Mutations in a nanobody against a Vibrio DUF3293 protein

The target was a DUF3293 domain-containing protein from Vibrio: MAIDSDLWQAYCDPYFRFERQLMCSQFAIITAWNPKSIWLSKSDNDRNNQHLAQEVSHTCWCGVQVGNKDFTWFEESFAVQISQHEALELGRKYQQNAIYYVEGERLFLLSCLEEQSKVALGNWRSRCR

The starting nanobody, numbered sequentially rather than by an antibody scheme, was: QVQLQESGGGLVQPGGSLRLSCSASGSVDGINIMGWYRQALGKQRELVANISYSGSAKYIDSVKGRFTISRDNAKNMVYLQMNSLKPEDTAVYFCNAQRLLKFQPDETKQYWGQGTQVTVSS

The two are predicted to dock like this:
């Protein structure tokens, strides 16, 4: 079972706006917004994110918006200092098709589906705004 | 890819009823809107009704009160109940699905069925 190719291609061009600077070299970027790529109301999406925030509450985390280049569309997300394995488990729990993971300077897109696709997206700092 | 298959069309007398069904298969994640369009001979395809994932429905004026769209998300099905049919409802009816893409708010990908004929005549 694989992510639809149009959705996957869209996920390959993210931009980030962090609420503060993280001082760690490895972290996940995860959201609970828009499960299964179904666009929900802001209130439903925010309720989903409240649950995710509680689950990561004893980690090092901060808010981050993940969106297109001009942020005409975005999702409220969390940058969380957890392992890749834990991040994939959270992504699956909140019915996300994919998550982002940062290792040093490198950004990766990871599928939460059973095919477990992974693609490198280059330097993550070049996508920050 | 999404494949759409319609059923339920046919020949009916004025005032009669038909129920159209459409099944969606393939990669259905991101299919936010499903609906029905129709195309009469010599005319452009027009929207009849659509329905969001949450069940919010919209109809063109000429079918309000006579047609009801519904959706079963667990089965990836959309239905059009057509009552009080009139000769002007005669057309090929097409199932439509719209995938909303993240990051591209002004673009949707649309998928179409092959169509099912509805003929209303005495």
């Amino acid at each position: 079972m694989a992510i639809d190719s149009d959705l996957w291609q869209a996920y390959c061009d993210p931009y980030f706006r962090f609420e503060r600077q993280l001082m760690c070299s490895q972290f996940a970027i995860i959201t609970a917004w828009n499960p299964k790529s179904i666009w929900l109301s802001k209130s439903d999406n925010d309720r989903n994110n409240q649950h995710l925030a509680q689950e990561v509450s004893h980690t090092c985390w901060c808010g981050v918006q993940v969106g297109n280049k001009d942020f005409t569309w975005f999702e409220e997300s969390f940058a969380v200092q957890i392992s890749q394995h834990e991040a994939l488990e959270l992504g699956r729990k909140y019915q996300q098709n994919a998550i982002y993971y940062v290792e040093g300077e490198r950004l990766f897109l990871l599928s939460c589906l059973e095919e477990q696709s992974k693609v490198a997206l280059g330097n993550w700092r070049s996508r920050c705004r | 890819q999404v494949q759409l298959q319609e059923s339920g069309g046919g020949l009916v007398q004025p005032g009669g009823s038909l129920r159209l069904s459409c099944s969606a298969s393939g990669s259905v994640d991101g299919i936010n809107i499903m609906g029905w369009y129709r195309q009469a001979l010599g005319k452009q395809r027009e929207l009849v009704a659509n329905i969001s994932y949450s069940g919010s429905a919209k109809y063109i004026d000429s079918v309000k009160g006579r047609f009801t769209i519904s959706r079963d998300n667990a089965k990836n099905m959309v239905y059009l109940q057509m009552n009080s049919l009139k000769p002007e409802d005669t057309a090929v009816y097409f199932c439509n699905a719209q995938r909303l893409l993240k990051f591209q708010p002004d673009e949707t990908k649309q998928y179409w069925g092959q169509g099912t004929q509805v003929t209303v005549s005495s």

All structures and binding effects were predicted from modelled interfaces, not measured.

1. The first candidate carried G30I in CDR1, where the binder's Gly30 shared a backbone-to-backbone hydrogen bond with target Lys36. After this mutation, the binder was predicted to hold the target far more loosely than the starting design, which remained the baseline. No reliable binding geometry emerged. Glycine probably allowed a close approach or backbone conformation that a β-branched residue could not.

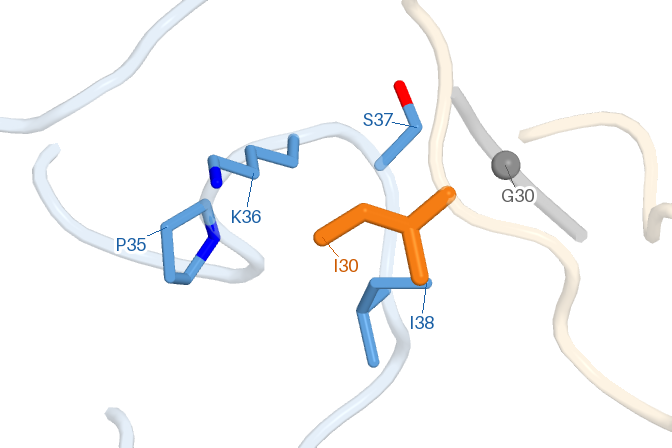
G30I laid onto the earlier design's pose, with the old residue gray, the new one orange, and target Pro35, Lys36, Ser37 and Ile38 blue. Only one of the repeated predictions is pictured each time, with dashes for its possible hydrogen bonds; the description keeps to bonds found in a majority of the models.

2. I31V shortened a CDR1 side chain that only grazed target Ile38. Carrying it, the modelled complex appeared about as stable as the baseline, and the mutation was not kept. Valine grazed Ile38 in the same way, suggesting that the missing methyl group had contributed little.

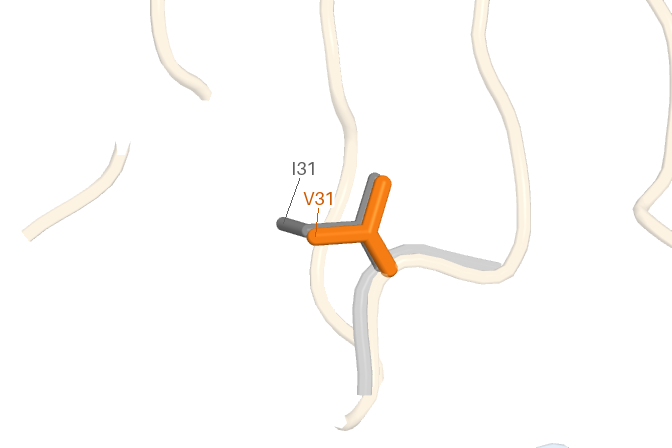
I31V, with no target residue near enough to be drawn.

3. Y53N replaced the CDR2 tyrosine that rested against target Ile38. With asparagine installed, the candidate was expected to be an inferior binder and was set aside. It could not be placed on the target with confidence. A small amide presumably could not supply the broad surface that the ring had offered Ile38.

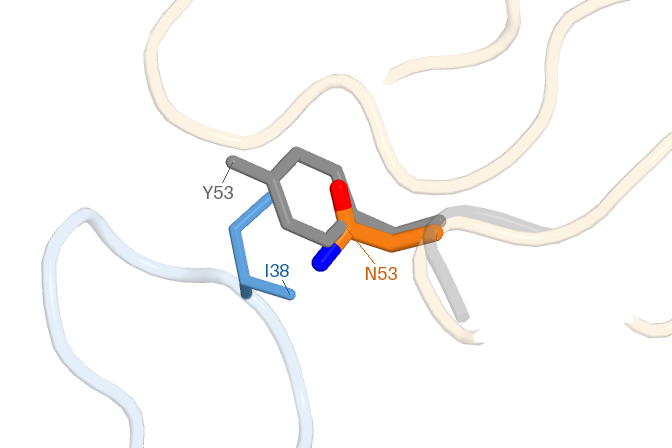
Y53N beside target Ile38.

4. K109H altered a CDR3 lysine that lay against target Asp6. After the exchange, the predicted grip was about as tight as the baseline's, and lysine stayed. Histidine kept the contact and added a hydrogen bond to Asp6, which perhaps only made up for the lost positive charge.

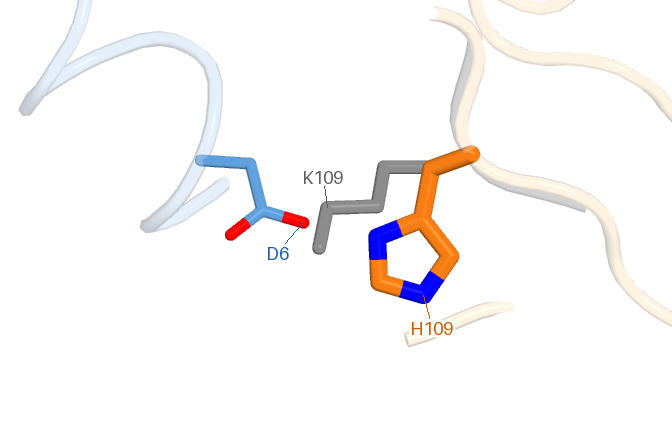
K109H beside target Asp6.

5. I31L moved the branch point of the CDR1 isoleucine that brushed target Ile38. Carrying leucine, the computed complex appeared less stable than the baseline, so the mutation was dropped. The faint contact persisted and did not explain the loss. Since valine had been tolerated, β-branching may have helped to shape the loop.

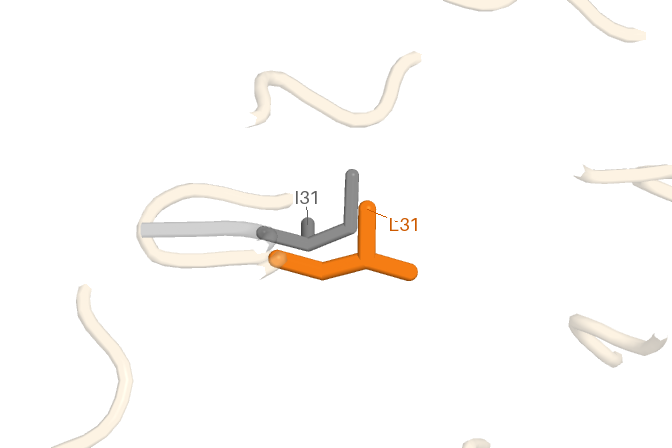
I31L, with no target residue within drawing distance.

6. S27G removed the CDR1 side chain that sat against target Asp4. With glycine in place, the candidate was predicted to be a poorer binder and was not adopted. Position 27 no longer touched the target consistently, and a more flexible backbone may have added to the cost.

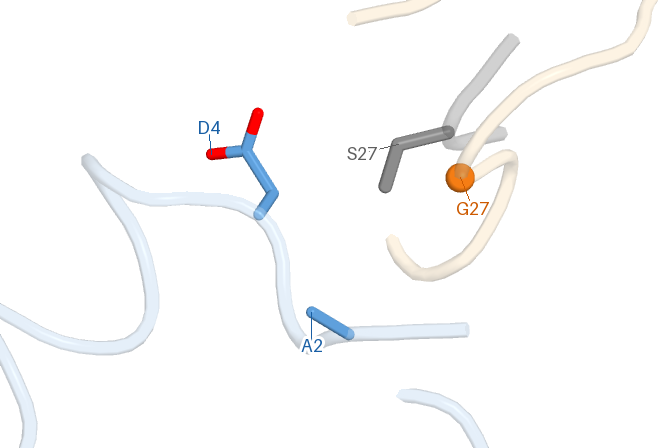
S27G near target Ala2 and Asp4.

7. S27T added a methyl group to the same serine beside target Asp4. After this mutation, the binder was expected to hold on about as tightly as the baseline, which stayed unchanged. Threonine both touched Asp4 and hydrogen-bonded to it. Either small hydroxyl side chain seemed sufficient, and the new bond brought no evident gain.

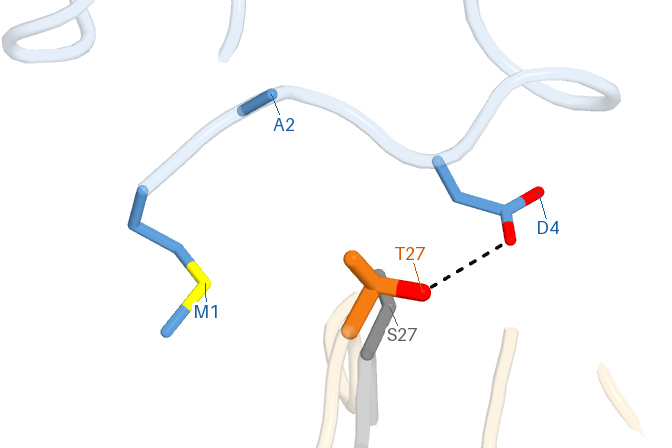
S27T near target Met1, Ala2 and Asp4.

8. D29W put a large aromatic group in CDR1, where Asp29 had only skimmed target Leu7, Lys36 and Asn97. Carrying it, the modelled complex appeared roughly as stable as the baseline, and aspartate was retained. Tryptophan spread across target Met1, Lys36, Gln95, Asn97 and Leu113, while binder Leu101 lost contact with target Asp6. That loss may have offset the wider footprint.

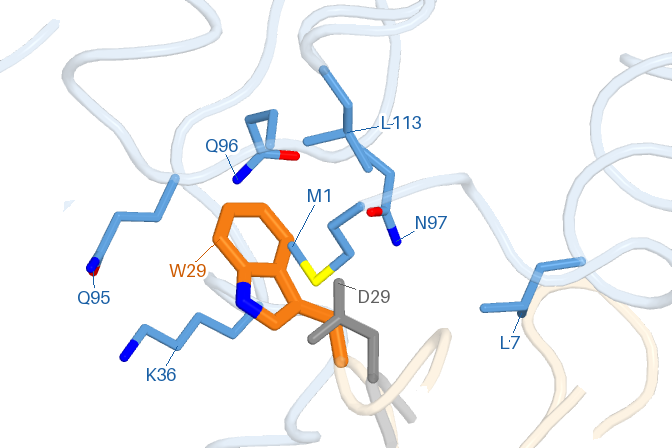
D29W among target Met1, Leu7, Lys36, Gln95, Asn97 and Leu113.

9. L100F changed the CDR3 leucine that leaned on target Trp39. With phenylalanine installed, the candidate was predicted to be a superior binder and became the baseline. Trp39 remained the residue's partner, so the gain probably came from a closer fit, a flat aromatic ring suiting the indole better than a branched aliphatic chain.

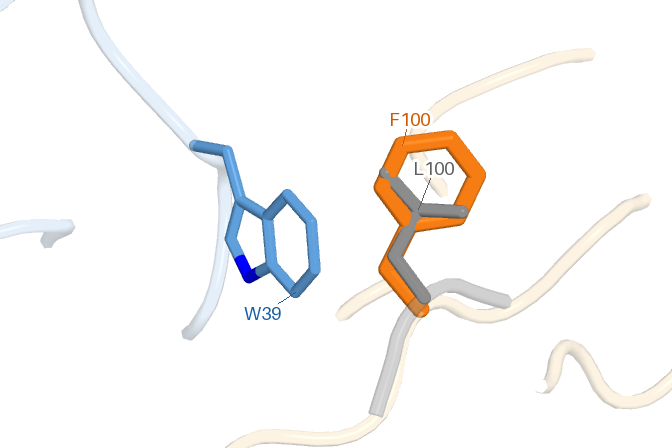
L100F beside target Trp39.

10. F103I replaced a CDR3 phenylalanine that contacted target Ala10, Tyr11, Pro14, Val66, Gly67, Asn68 and Trp73, and made a backbone hydrogen bond to Asn68. After the mutation, the predicted hold was looser than the baseline's, and phenylalanine stayed. Isoleucine merely grazed Trp73. Binder Lys102 also stopped packing against target Ser37 and Glu75, and binder Pro105 left Trp73. In this version of the loop, the ring apparently anchored its neighbours as well.

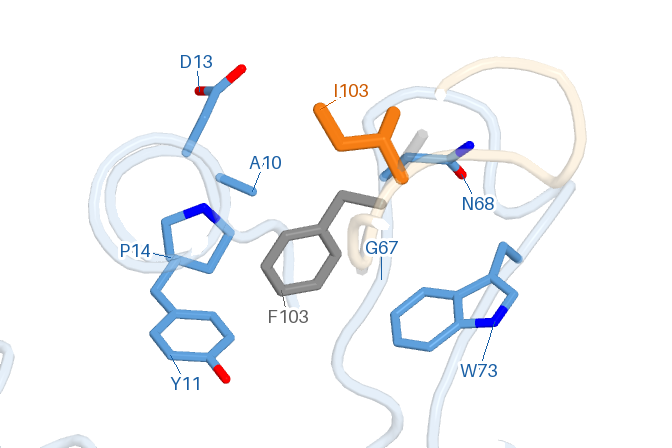
F103I among target Ala10, Tyr11, Asp13, Pro14, Gly67, Asn68 and Trp73.

11. I31E introduced a negative charge at the CDR1 position that lightly touched target Ile38. Carrying glutamate, the computed complex appeared far less stable than the baseline, and the candidate was discarded. No dependable pose was found. Together with the valine and leucine results, this suggested that Ile31 supported the loop through both its shape and its hydrophobicity.

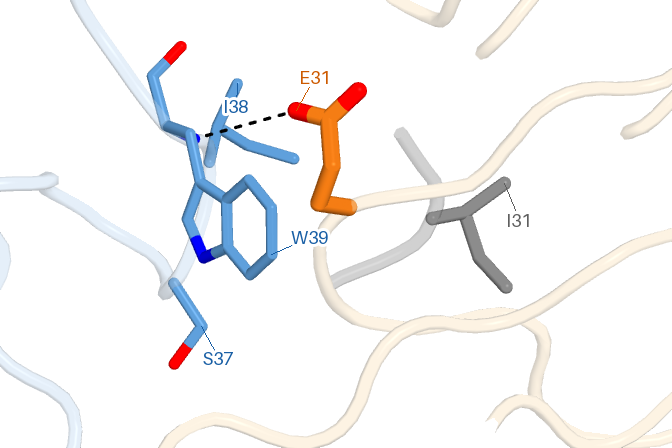
I31E near target Ser37, Ile38 and Trp39.

12. K102P replaced a CDR3 lysine that lay against target Tyr11, Ser37, Trp73 and Glu75, forming a salt bridge with the last. With proline in place, the candidate was expected to be a better binder, and K102P joined L100F in the baseline. Proline kept Tyr11 and Trp73 and reached target Leu7 and Ala10, although the salt bridge vanished and binder Leu101 lost its contact with Leu7. Nonpolar packing and a stiffer loop probably outweighed those losses.

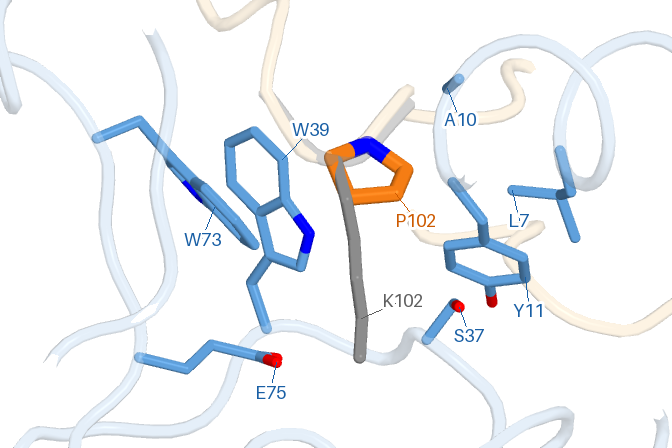
K102P among target Leu7, Ala10, Tyr11, Ser37, Trp39, Trp73 and Glu75.

13. Y53L exchanged the CDR2 ring on target Ile38 for an aliphatic side chain. After this mutation, the binder was predicted to hold on far more loosely than the baseline, and tyrosine was kept. Leucine still met Ile38, so the contacts alone did not explain the drop. As asparagine had also fared badly, the position seemed to need tyrosine's ring, reach or hydroxyl.

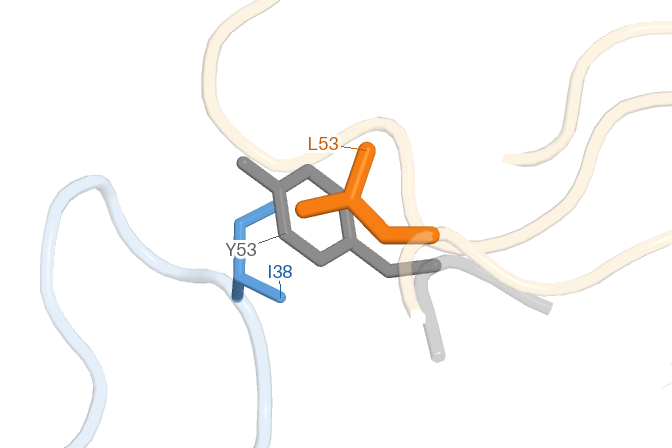
Y53L beside target Ile38.

14. R99W replaced the CDR3 arginine that touched target Asp4 and Leu7 and formed a salt bridge with Asp4. Carrying tryptophan, the modelled complex appeared much less stable than the baseline, so arginine remained. The indole contacted target Asp4, Asp6 and Leu7 without the bridge. Binder Ser27 gained a hydrogen bond to Asp4 and binder Lys109 a salt bridge to Asp6, while binder Asp29 and Pro102 lost contact with target Asn97 and Ala10, respectively. The gains apparently could not compensate for placing a bulky, uncharged ring beside these acidic residues.

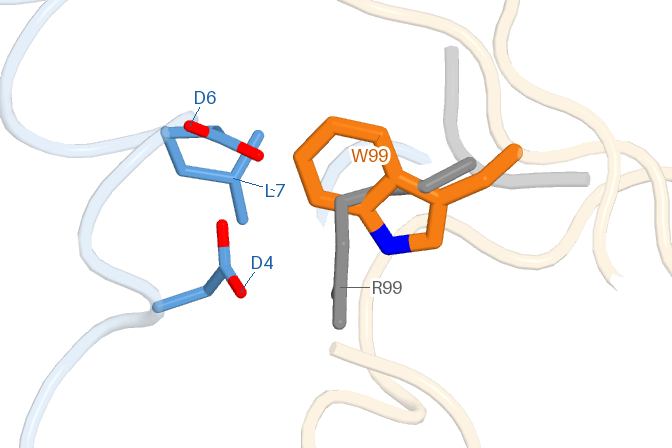
R99W near target Asp4, Asp6 and Leu7.

15. F103I was tried again, now next to binder Pro102. Phe103 still contacted target Ala10, Tyr11, Pro14, Val66, Gly67, Asn68 and Trp73, with its backbone hydrogen bond to Asn68. With isoleucine installed, the candidate was predicted to be a superior binder and became the baseline. Ile103 lacked the hydrogen bond but settled against target Tyr11, Asp13, Pro14, Gly67, Asn68 and Trp73. Binder Leu101 regained target Leu7, and binder Gln104 reached target Ala10. Only K102P distinguished this candidate from the tenth, so proline probably held the loop where the smaller side chain could fit.

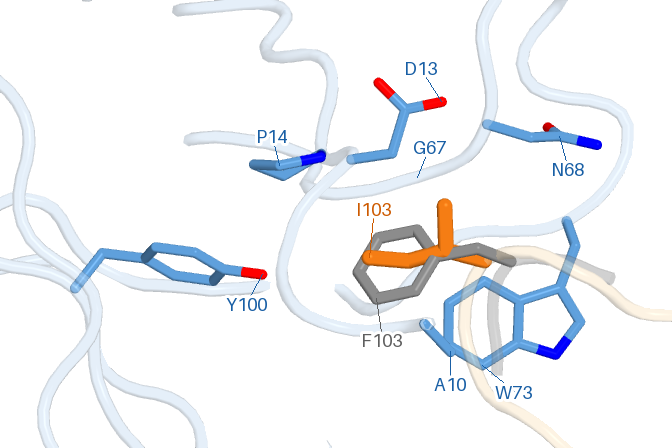
F103I among target Ala10, Asp13, Pro14, Gly67, Asn68, Trp73 and Tyr100.

16. N32F replaced the CDR1 asparagine that hydrogen-bonded to the backbone of target Ser37 and Trp39 and rested on Ile38. After the mutation, the predicted grip was far looser than the baseline's, and the candidate was rejected. Its position on the target was uncertain. A phenyl ring cannot make those hydrogen bonds, and it probably crowded the target loop too.

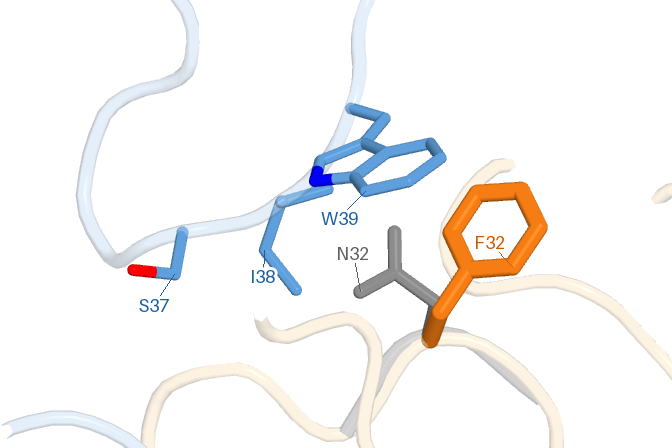
N32F laid onto the earlier design's pose, near target Ser37, Ile38 and Trp39.

The best design was candidate 15, which combined L100F, K102P and F103I. It was predicted to bind far better than the starting nanobody, through a confidently modelled interface.

Its sequence was: QVQLQESGGGLVQPGGSLRLSCSASGSVDGINIMGWYRQALGKQRELVANISYSGSAKYIDSVKGRFTISRDNAKNMVYLQMNSLKPEDTAVYFCNAQRFLPIQPDETKQYWGQGTQVTVSS

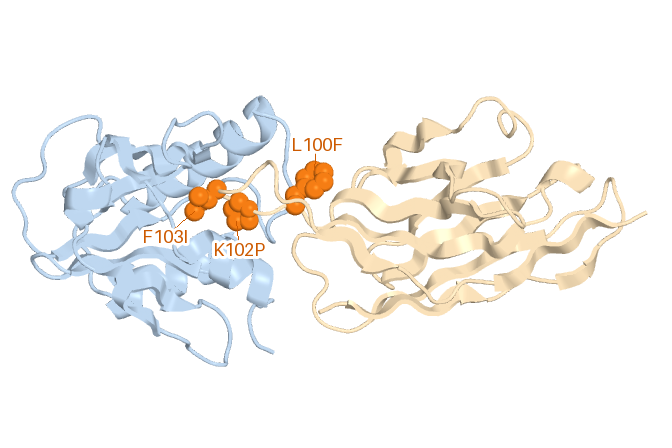
The final complex, with the target pale blue, the binder pale orange and the mutated side chains as orange spheres.

The predictions favored a binder that engaged the target in two ways. Along the target loop from Lys36 to Trp39, they favored Gly30 and Asn32 for hydrogen bonds to the backbone, Tyr53 against Ile38, and an aromatic Phe100 against Trp39. Binder position 31 did best with a β-branched hydrophobic residue, isoleucine or valine, despite making little contact.

At the target's N-terminal helix and the neighbouring surface around Trp73, they favored a compact, nonpolar Pro102 and Ile103, with the isoleucine helping only once the proline was present. Target Asp4 was best served by the positive charge of Arg99 and a small hydroxyl side chain at binder position 27.

The changes to avoid in the binder, by these predictions, were bulk at 30 or 32, leucine or glutamate at 31, glycine at 27, and the loss of Tyr53 or Arg99. Extra hydrogen bonds at 27 or 109 and a broader contact at 29 brought no predicted advantage.